Interviewer: The target is the PBCV-specific basic adaptor domain-containing protein from Phycodnaviridae.

Target sequence: MTTLYSMVVHLYKLKSGPKKFKAEFIDDKTKKKVKTVQFGARGYEDYTIHKDPERYRRYKDRHREKENWTRAGRHTAGFWSRWLLWSDPSFSKALKITEDKLGDKIVYKH

Starting minibinder sequence: MSNGPVTQEDIDFLRRALRPLGDRKEEISERTPQSPEDEAEYAELFAISKRLREALARFKRQLA

Predicted complex (target, then binder):
Amino acid sequence: MTTLYSMVVHLYKLKSGPKKFKAEFIDDKTKKKVKTVQFGARGYEDYTIHKDPERYRRYKDRHREKENWTRAGRHTAGFWSRWLLWSDPSFSKALKITEDKLGDKIVYKH
Amino acid sequence: MSNGPVTQEDIDFLRRALRPLGDRKEEISERTPQSPEDEAEYAELFAISKRLREALARFKRQLA
């Protein structure tokens, strides 16, 4: 495998506003933020909270047609919700899954 | 003569056509790692389903 990574993603849990999380894509060479994605509607339980397989299945059915869940979609809210919030009932496992789909390092900033 | 007005059968047909595309996209998205061939197939399916969803939206507006 030959991968030339120049991006690091900083992940924040937001304390207020309409979204629960923010992902900032940082160019490792220039240290500039090149993209920001906010995701996870506040007030809704995601899979890491409710842990209910039936709600997980319905989430996928509702979103799969309109969202790009591959790496090409990584700058969209749908990608981040799918992998970080709706892939595994364990947040730490979902974070690892997201990192693997993304192909870039994620630094979770509490 | 052109096609007649949109019917519920036309809408149902588009929904049925979308389902296997969504099933295949979901299957591809679950793979880890995804090959370049997987990503290319997903992108093609996404583009096809986008056109079908746009047609579906137009049909729904006409029938409403």

Designer: Every structure and binding outcome here is a computed prediction, not a measurement.

Interviewer: In the binder's first helix, D23 forms a salt bridge with target R64, and E30 with target K60 and R82. E30 and loop residue R31 also make backbone hydrogen bonds to target K101. Will D23W, E30L and R31D let the binder engage more strongly?

Designer: No, less strongly, the predictions say. No reliable pose emerges, so the new contacts are unknown. Removing two acids that face positive side chains is a plausible cause.

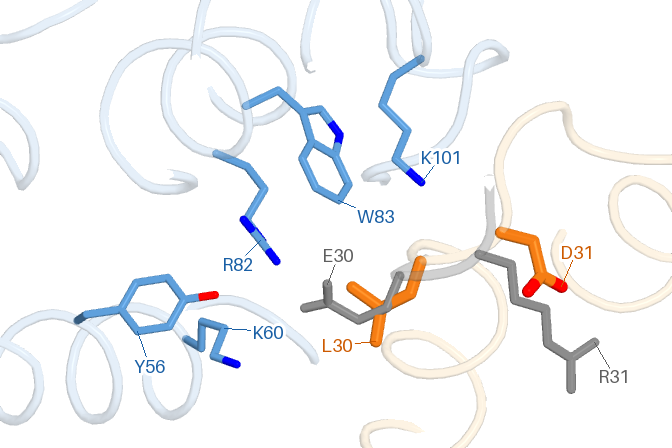
E30L and R31D near target K60, R82 and K101, with old side chains gray, new ones orange and target residues blue. These views use one predicted model apiece and draw its polar contacts as dashes; the discussion ignores those that don't recur across predictions.

Interviewer: Also in the first helix, K25 hydrogen-bonds to the target backbone at R64 and E65, while E26 forms salt bridges with target K60 and R64. Would a K25D, E26I variant outcompete the parent sequence?

Designer: No, it is predicted to lose badly, and its placement is uncertain. Aspartate cannot donate lysine's hydrogen bonds and isoleucine cannot pair with a charge, so either could be responsible.

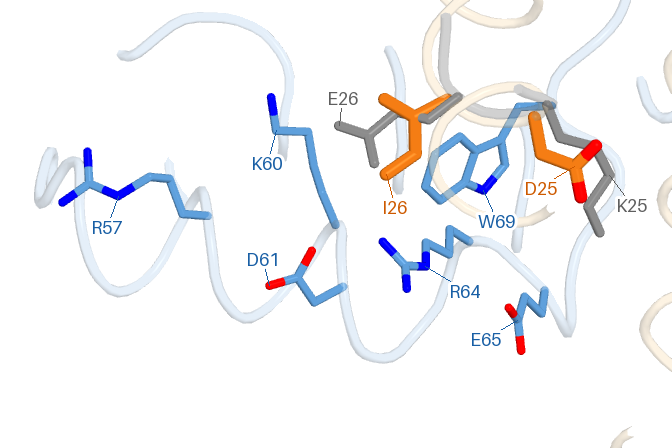
K25D and E26I beside target K60, R64 and E65.

Interviewer: Y42, in the binder's second helix, rests against target N68 and T70 and hydrogen-bonds to the backbone of E67 and W69. Does Y42F reduce binding?

Designer: No, predicted binding holds, though the parent sequence stays. Phenylalanine keeps the packing but lacks the hydroxyl, which suggests those hydrogen bonds add little in this setting.

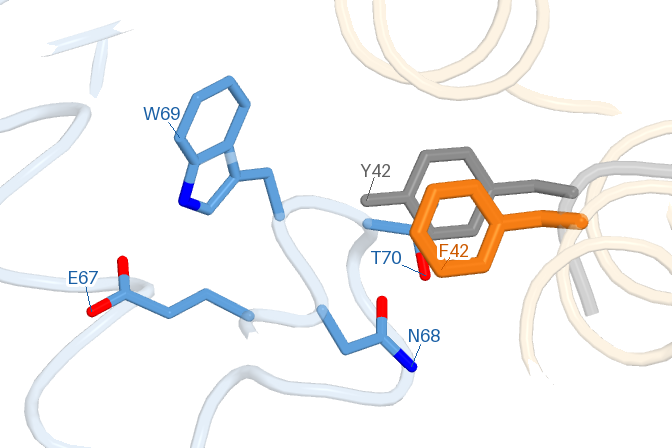
Y42F at the target loop from E67 to T70.

Interviewer: Binder S29 lies against target W69 and makes a backbone hydrogen bond to K101. Its neighbor E30 pairs with target K60 and R82. Is S29G with E30N a good idea or a bad one?

Designer: A bad one: predicted binding drops sharply, with no dependable pose. Glycine may loosen the helix, and asparagine gives up the charge, but I can't separate those effects.

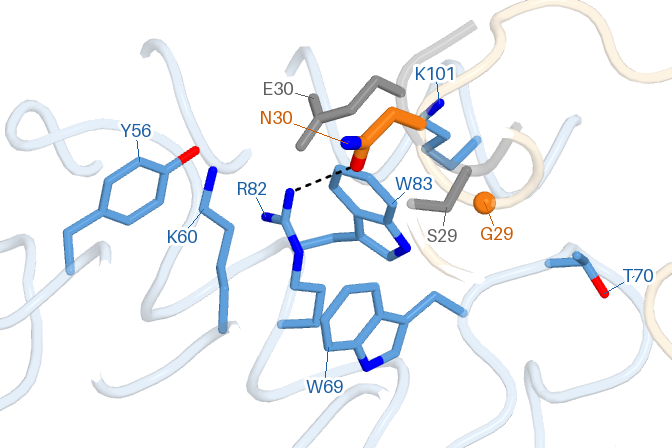
S29G and E30N near target K60, W69, R82 and K101.

Interviewer: Back to Y42, with its ring and hydroxyl on the target's E67 to T70 loop. Does Y42M leave binding unchanged?

Designer: No, predicted binding goes up, and this becomes the parent sequence. Methionine keeps only the T70 contact, but binder E39 gains a hydrogen bond to T70, and binder R53 a salt bridge with target E65. Perhaps the flexible side chain lets the helix settle differently.

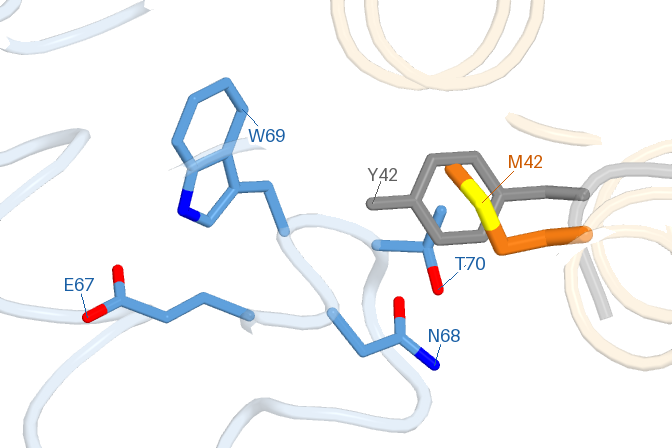
Y42M alongside target E67, N68, W69 and T70.

Interviewer: Binder S29 touches target W69, and both S29 and R31 make backbone hydrogen bonds to target K101. Will S29V with R31D strengthen engagement?

Designer: No, it weakens in the model. V29 adds a contact with target W83, but D31 makes no lasting contact, and binder E30 loses its links to R82 and K101. Disturbing E30 may cost more than the extra packing gains.

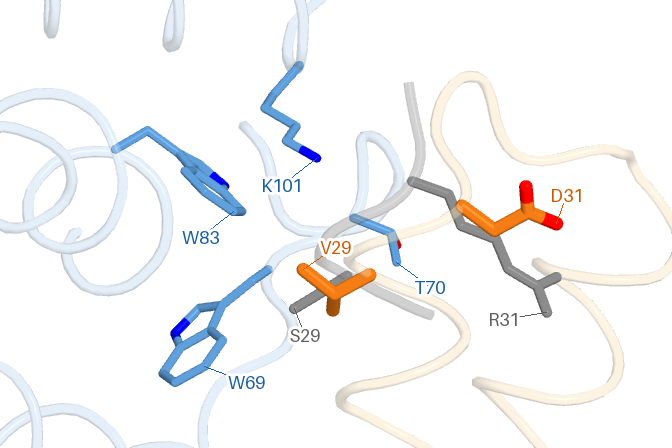
S29V and R31D near target W69, W83 and K101.

Interviewer: Binder D23 pairs with target R64. Would D23H alone outcompete the parent sequence?

Designer: Plausibly not; the predictions have them evenly matched, so D23 stays. Histidine lies against R64 instead, and binder E26 gains packing on R64 and W69, though some bonds to target E65 go. That salt bridge appears replaceable.

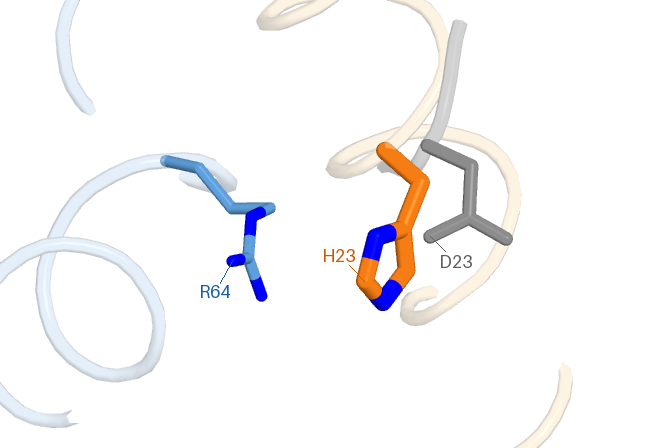
D23H next to target R64.

Interviewer: T32, in the binder's loop, hydrogen-bonds to target K101. F46, in the second helix, lies over target K66, E67 and N68. Does T32Y with F46Q reduce binding?

Designer: No, it increases predicted binding, and both substitutions are carried forward. Y32 spreads across target D100, K101 and G103, while Q46 touches just N68. Binder K25 gains backbone partners at R64 and E67. The ring may add useful surface, and glutamine may suit its polar surroundings, but neither can take sole credit.

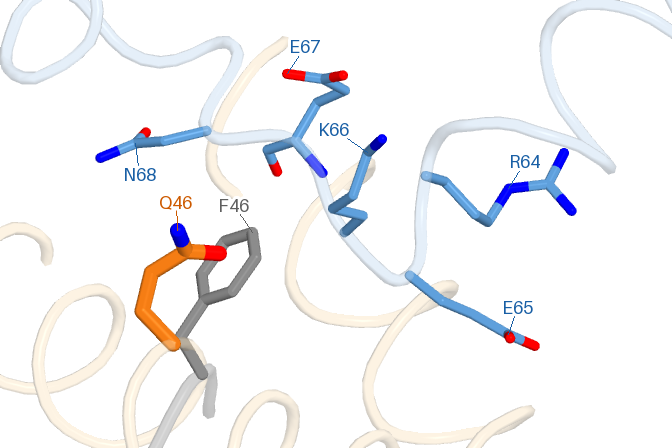
F46Q beside target K66, E67 and N68.

Interviewer: Binder loop residue Q34 touches target T70 and hydrogen-bonds to the backbone of R71. Is Q34L a good idea?

Designer: Not here; predicted binding drops, and Q34 stays. Leucine still meets T70, but its side chain cannot hydrogen-bond, and binder S29 slips off T70. Those losses may explain it in this parent sequence.

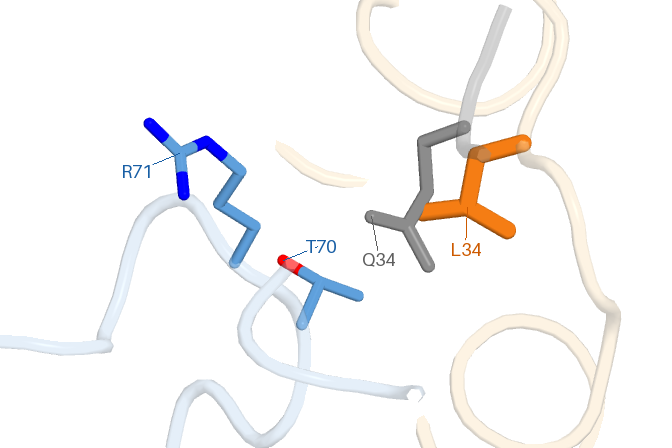
Q34L with target T70 and R71.

Interviewer: Binder E30 now forms salt bridges with target R82 and K101, and M42 touches target N68 and T70. Does E30V with M42Y leave binding unchanged?

Designer: No, computed binding falls steeply. Y42 recovers its hydrogen bonds to the loop, but V30 keeps only a backbone bond to K101, and binder K25 and E26 lose contacts too. I suspect the missing charge, although two things changed.

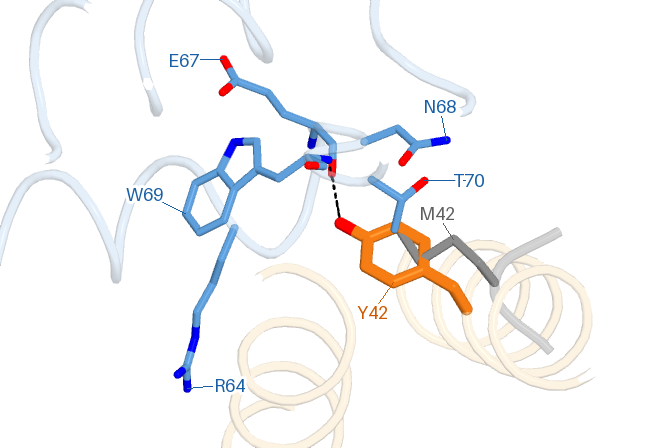
M42Y near target R64 and the E67 to T70 loop.

Interviewer: L18, in the binder's first helix, only grazes target E65, while E30 has those two salt bridges. Will L18Y with E30R make the binder engage more strongly?

Designer: No, far less strongly, by prediction. Y18 does settle against E65, but R30 puts a positive charge beside target R82. Turning attraction into repulsion is the likeliest cause.

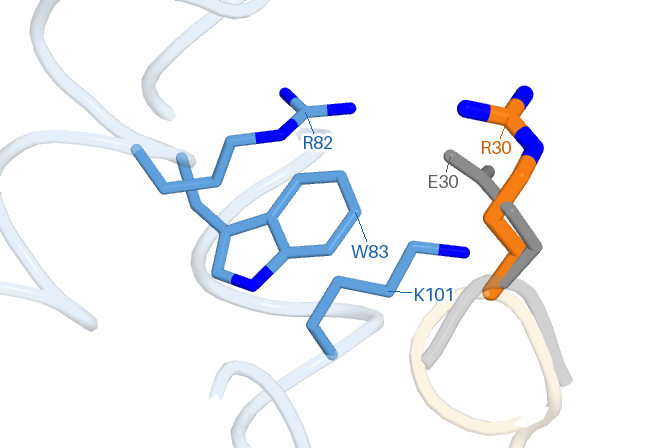
E30R near target R82, W83 and K101.

Interviewer: Binder K25 bonds to the target backbone at R64, E65 and E67. E26 pairs with target K60 and R64, and Y32 covers D100, K101 and G103. Would K25Q, E26A and Y32F together beat the parent sequence?

Designer: No, that variant is expected to lose heavily. Q25 hardly reaches its partners, and A26 touches R64 and W69 without any salt bridge. F32 still packs well, against target L4 and K101 to G103, so I infer that the damage comes mainly from positions 25 and 26.

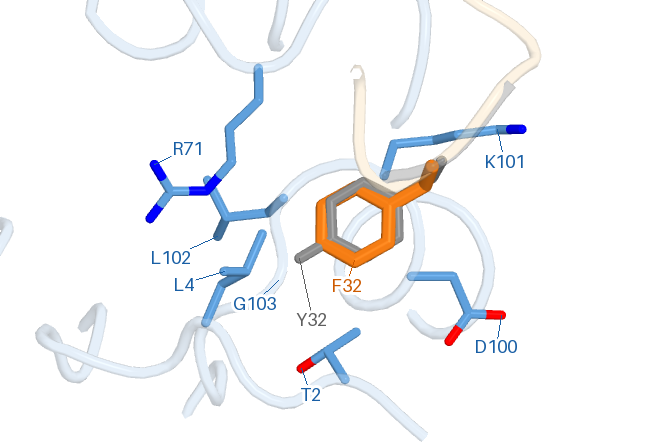
Y32F among target L4, D100, K101, L102 and G103.

Interviewer: What about binder M42, against target N68 and T70? Does M42Y by itself reduce binding?

Designer: Yes, predicted binding declines, so methionine stays. Tyrosine bonds to the E67 and W69 backbone again, but binder K25 loses its bond to E67, and E26 its packing on R64 and W69. The ring may unsettle these neighbors here. The drop is smaller than with E30V included, which implicates that substitution too.

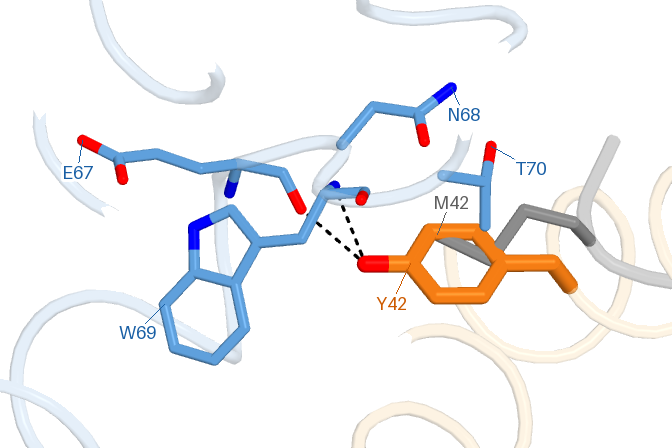
M42Y against target E67, N68, W69 and T70.

Interviewer: Binder E30 pairs with target R82 and K101, Q34 contacts T70 and R71, and Q46 touches N68. Are E30V, Q34H and Q46N a good idea together?

Designer: No, predicted binding plunges, and the model finds no convincing arrangement. I can't apportion the blame, but again a variant lacking glutamate at 30 fares poorly.

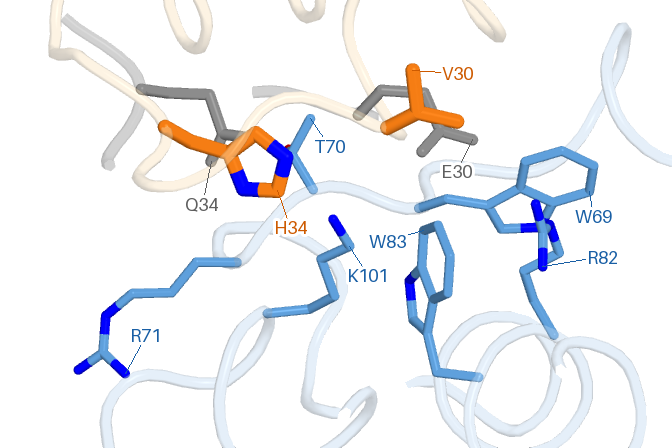
E30V and Q34H near target T70, R71, R82 and K101.

Interviewer: Binder D23 pairs with target R64, Q34 contacts T70 and R71, and M42 touches N68 and T70. Does combining D23H, Q34L and M42Y leave binding unchanged?

Designer: No, predicted binding rises, and all three enter the parent sequence. H23 rests on R64, L34 on T70, and Y42 hydrogen-bonds to the E67 and W69 backbone. Binder E30 regains its salt bridge with target K60, E26 packs against K60, and S29 bonds to K101.

Singly, D23H is neutral in an earlier parent sequence, and the other two lower predicted binding. Together they may seat the first helix better, but the contacts don't fully explain the reversal.

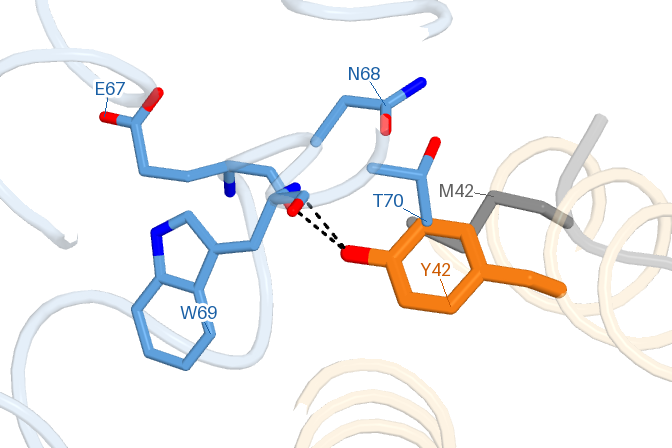
M42Y and the target loop residues E67 to T70.

Interviewer: R53, in the binder's second helix, hydrogen-bonds to the backbone of target E65 and leans on K66. Will R53Q strengthen engagement?

Designer: No, modelled binding is about the same, and R53 stays. Glutamine keeps the K66 contact without the hydrogen bond, so that bond and the charge seem dispensable.

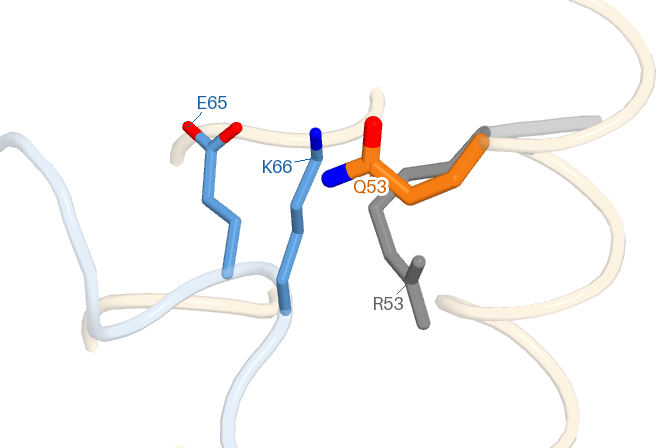
R53Q beside target E65 and K66.

Interviewer: Binder Q46 now hydrogen-bonds to the backbone of target K66 and touches N68. Would Q46A outcompete the parent sequence?

Designer: No, it is predicted to lose, so Q46 stays. Alanine makes no consistent contact, probably because it is too short to reach the loop.

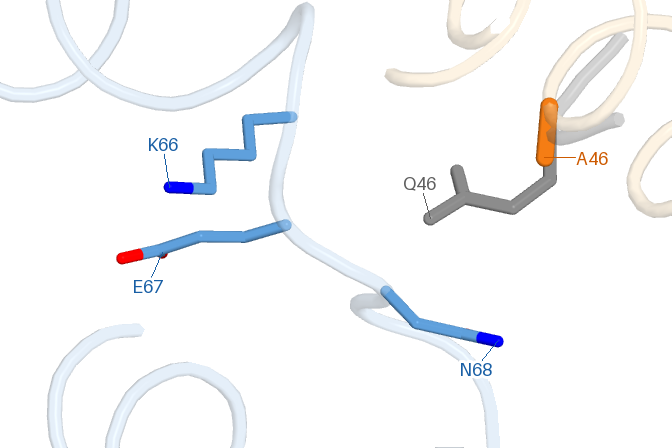
Q46A near target K66, E67 and N68.

Interviewer: Which design comes out best overall?

Designer: The one carrying D23H, T32Y, Q34L and F46Q, with position 42 back at tyrosine. Its interface is modelled with confidence, and it is predicted to bind far better than the start.

Its sequence is: MSNGPVTQEDIDFLRRALRPLGHRKEEISERYPLSPEDEAEYAELQAISKRLREALARFKRQLA

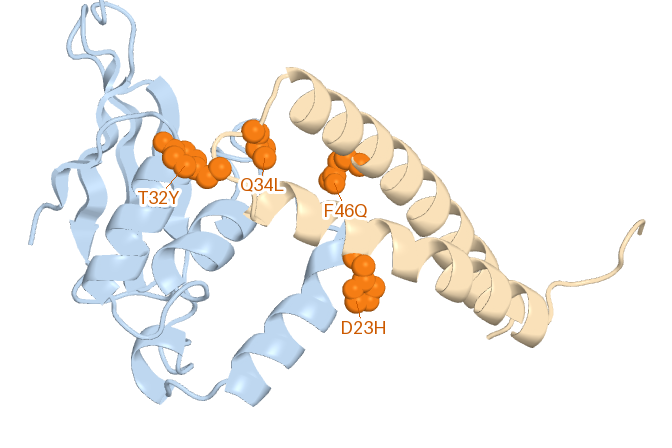
The whole final complex, with the target pale blue, the binder pale orange and side chains that differ from the start as orange spheres.

Interviewer: So what does this target want from a binder?

Designer: The predictions chiefly favor glutamates at binder positions 26 and 30, facing target K60, R64 and R82, and a lysine at 25 that reaches the backbone of R64, E65 and E67. Every variant replacing one of them is predicted to bind worse, though always alongside other substitutions.

Around that core, they favor an aromatic ring at 32 near target D100, and a side chain at 46 long enough to reach N68, such as glutamine. S29 and R31 are worth keeping for their contacts with K101. Position 53 tolerates glutamine. Positions 23, 34 and 42 depend on one another: histidine, leucine and tyrosine do best as a set, while methionine at 42 is preferred with D23 and Q34.

The predictions argue against neutralizing the two glutamates, placing a positive charge beside target R82, shortening 25 or 46, and judging a substitution by its own hydrogen bonds without checking what its neighbors lose.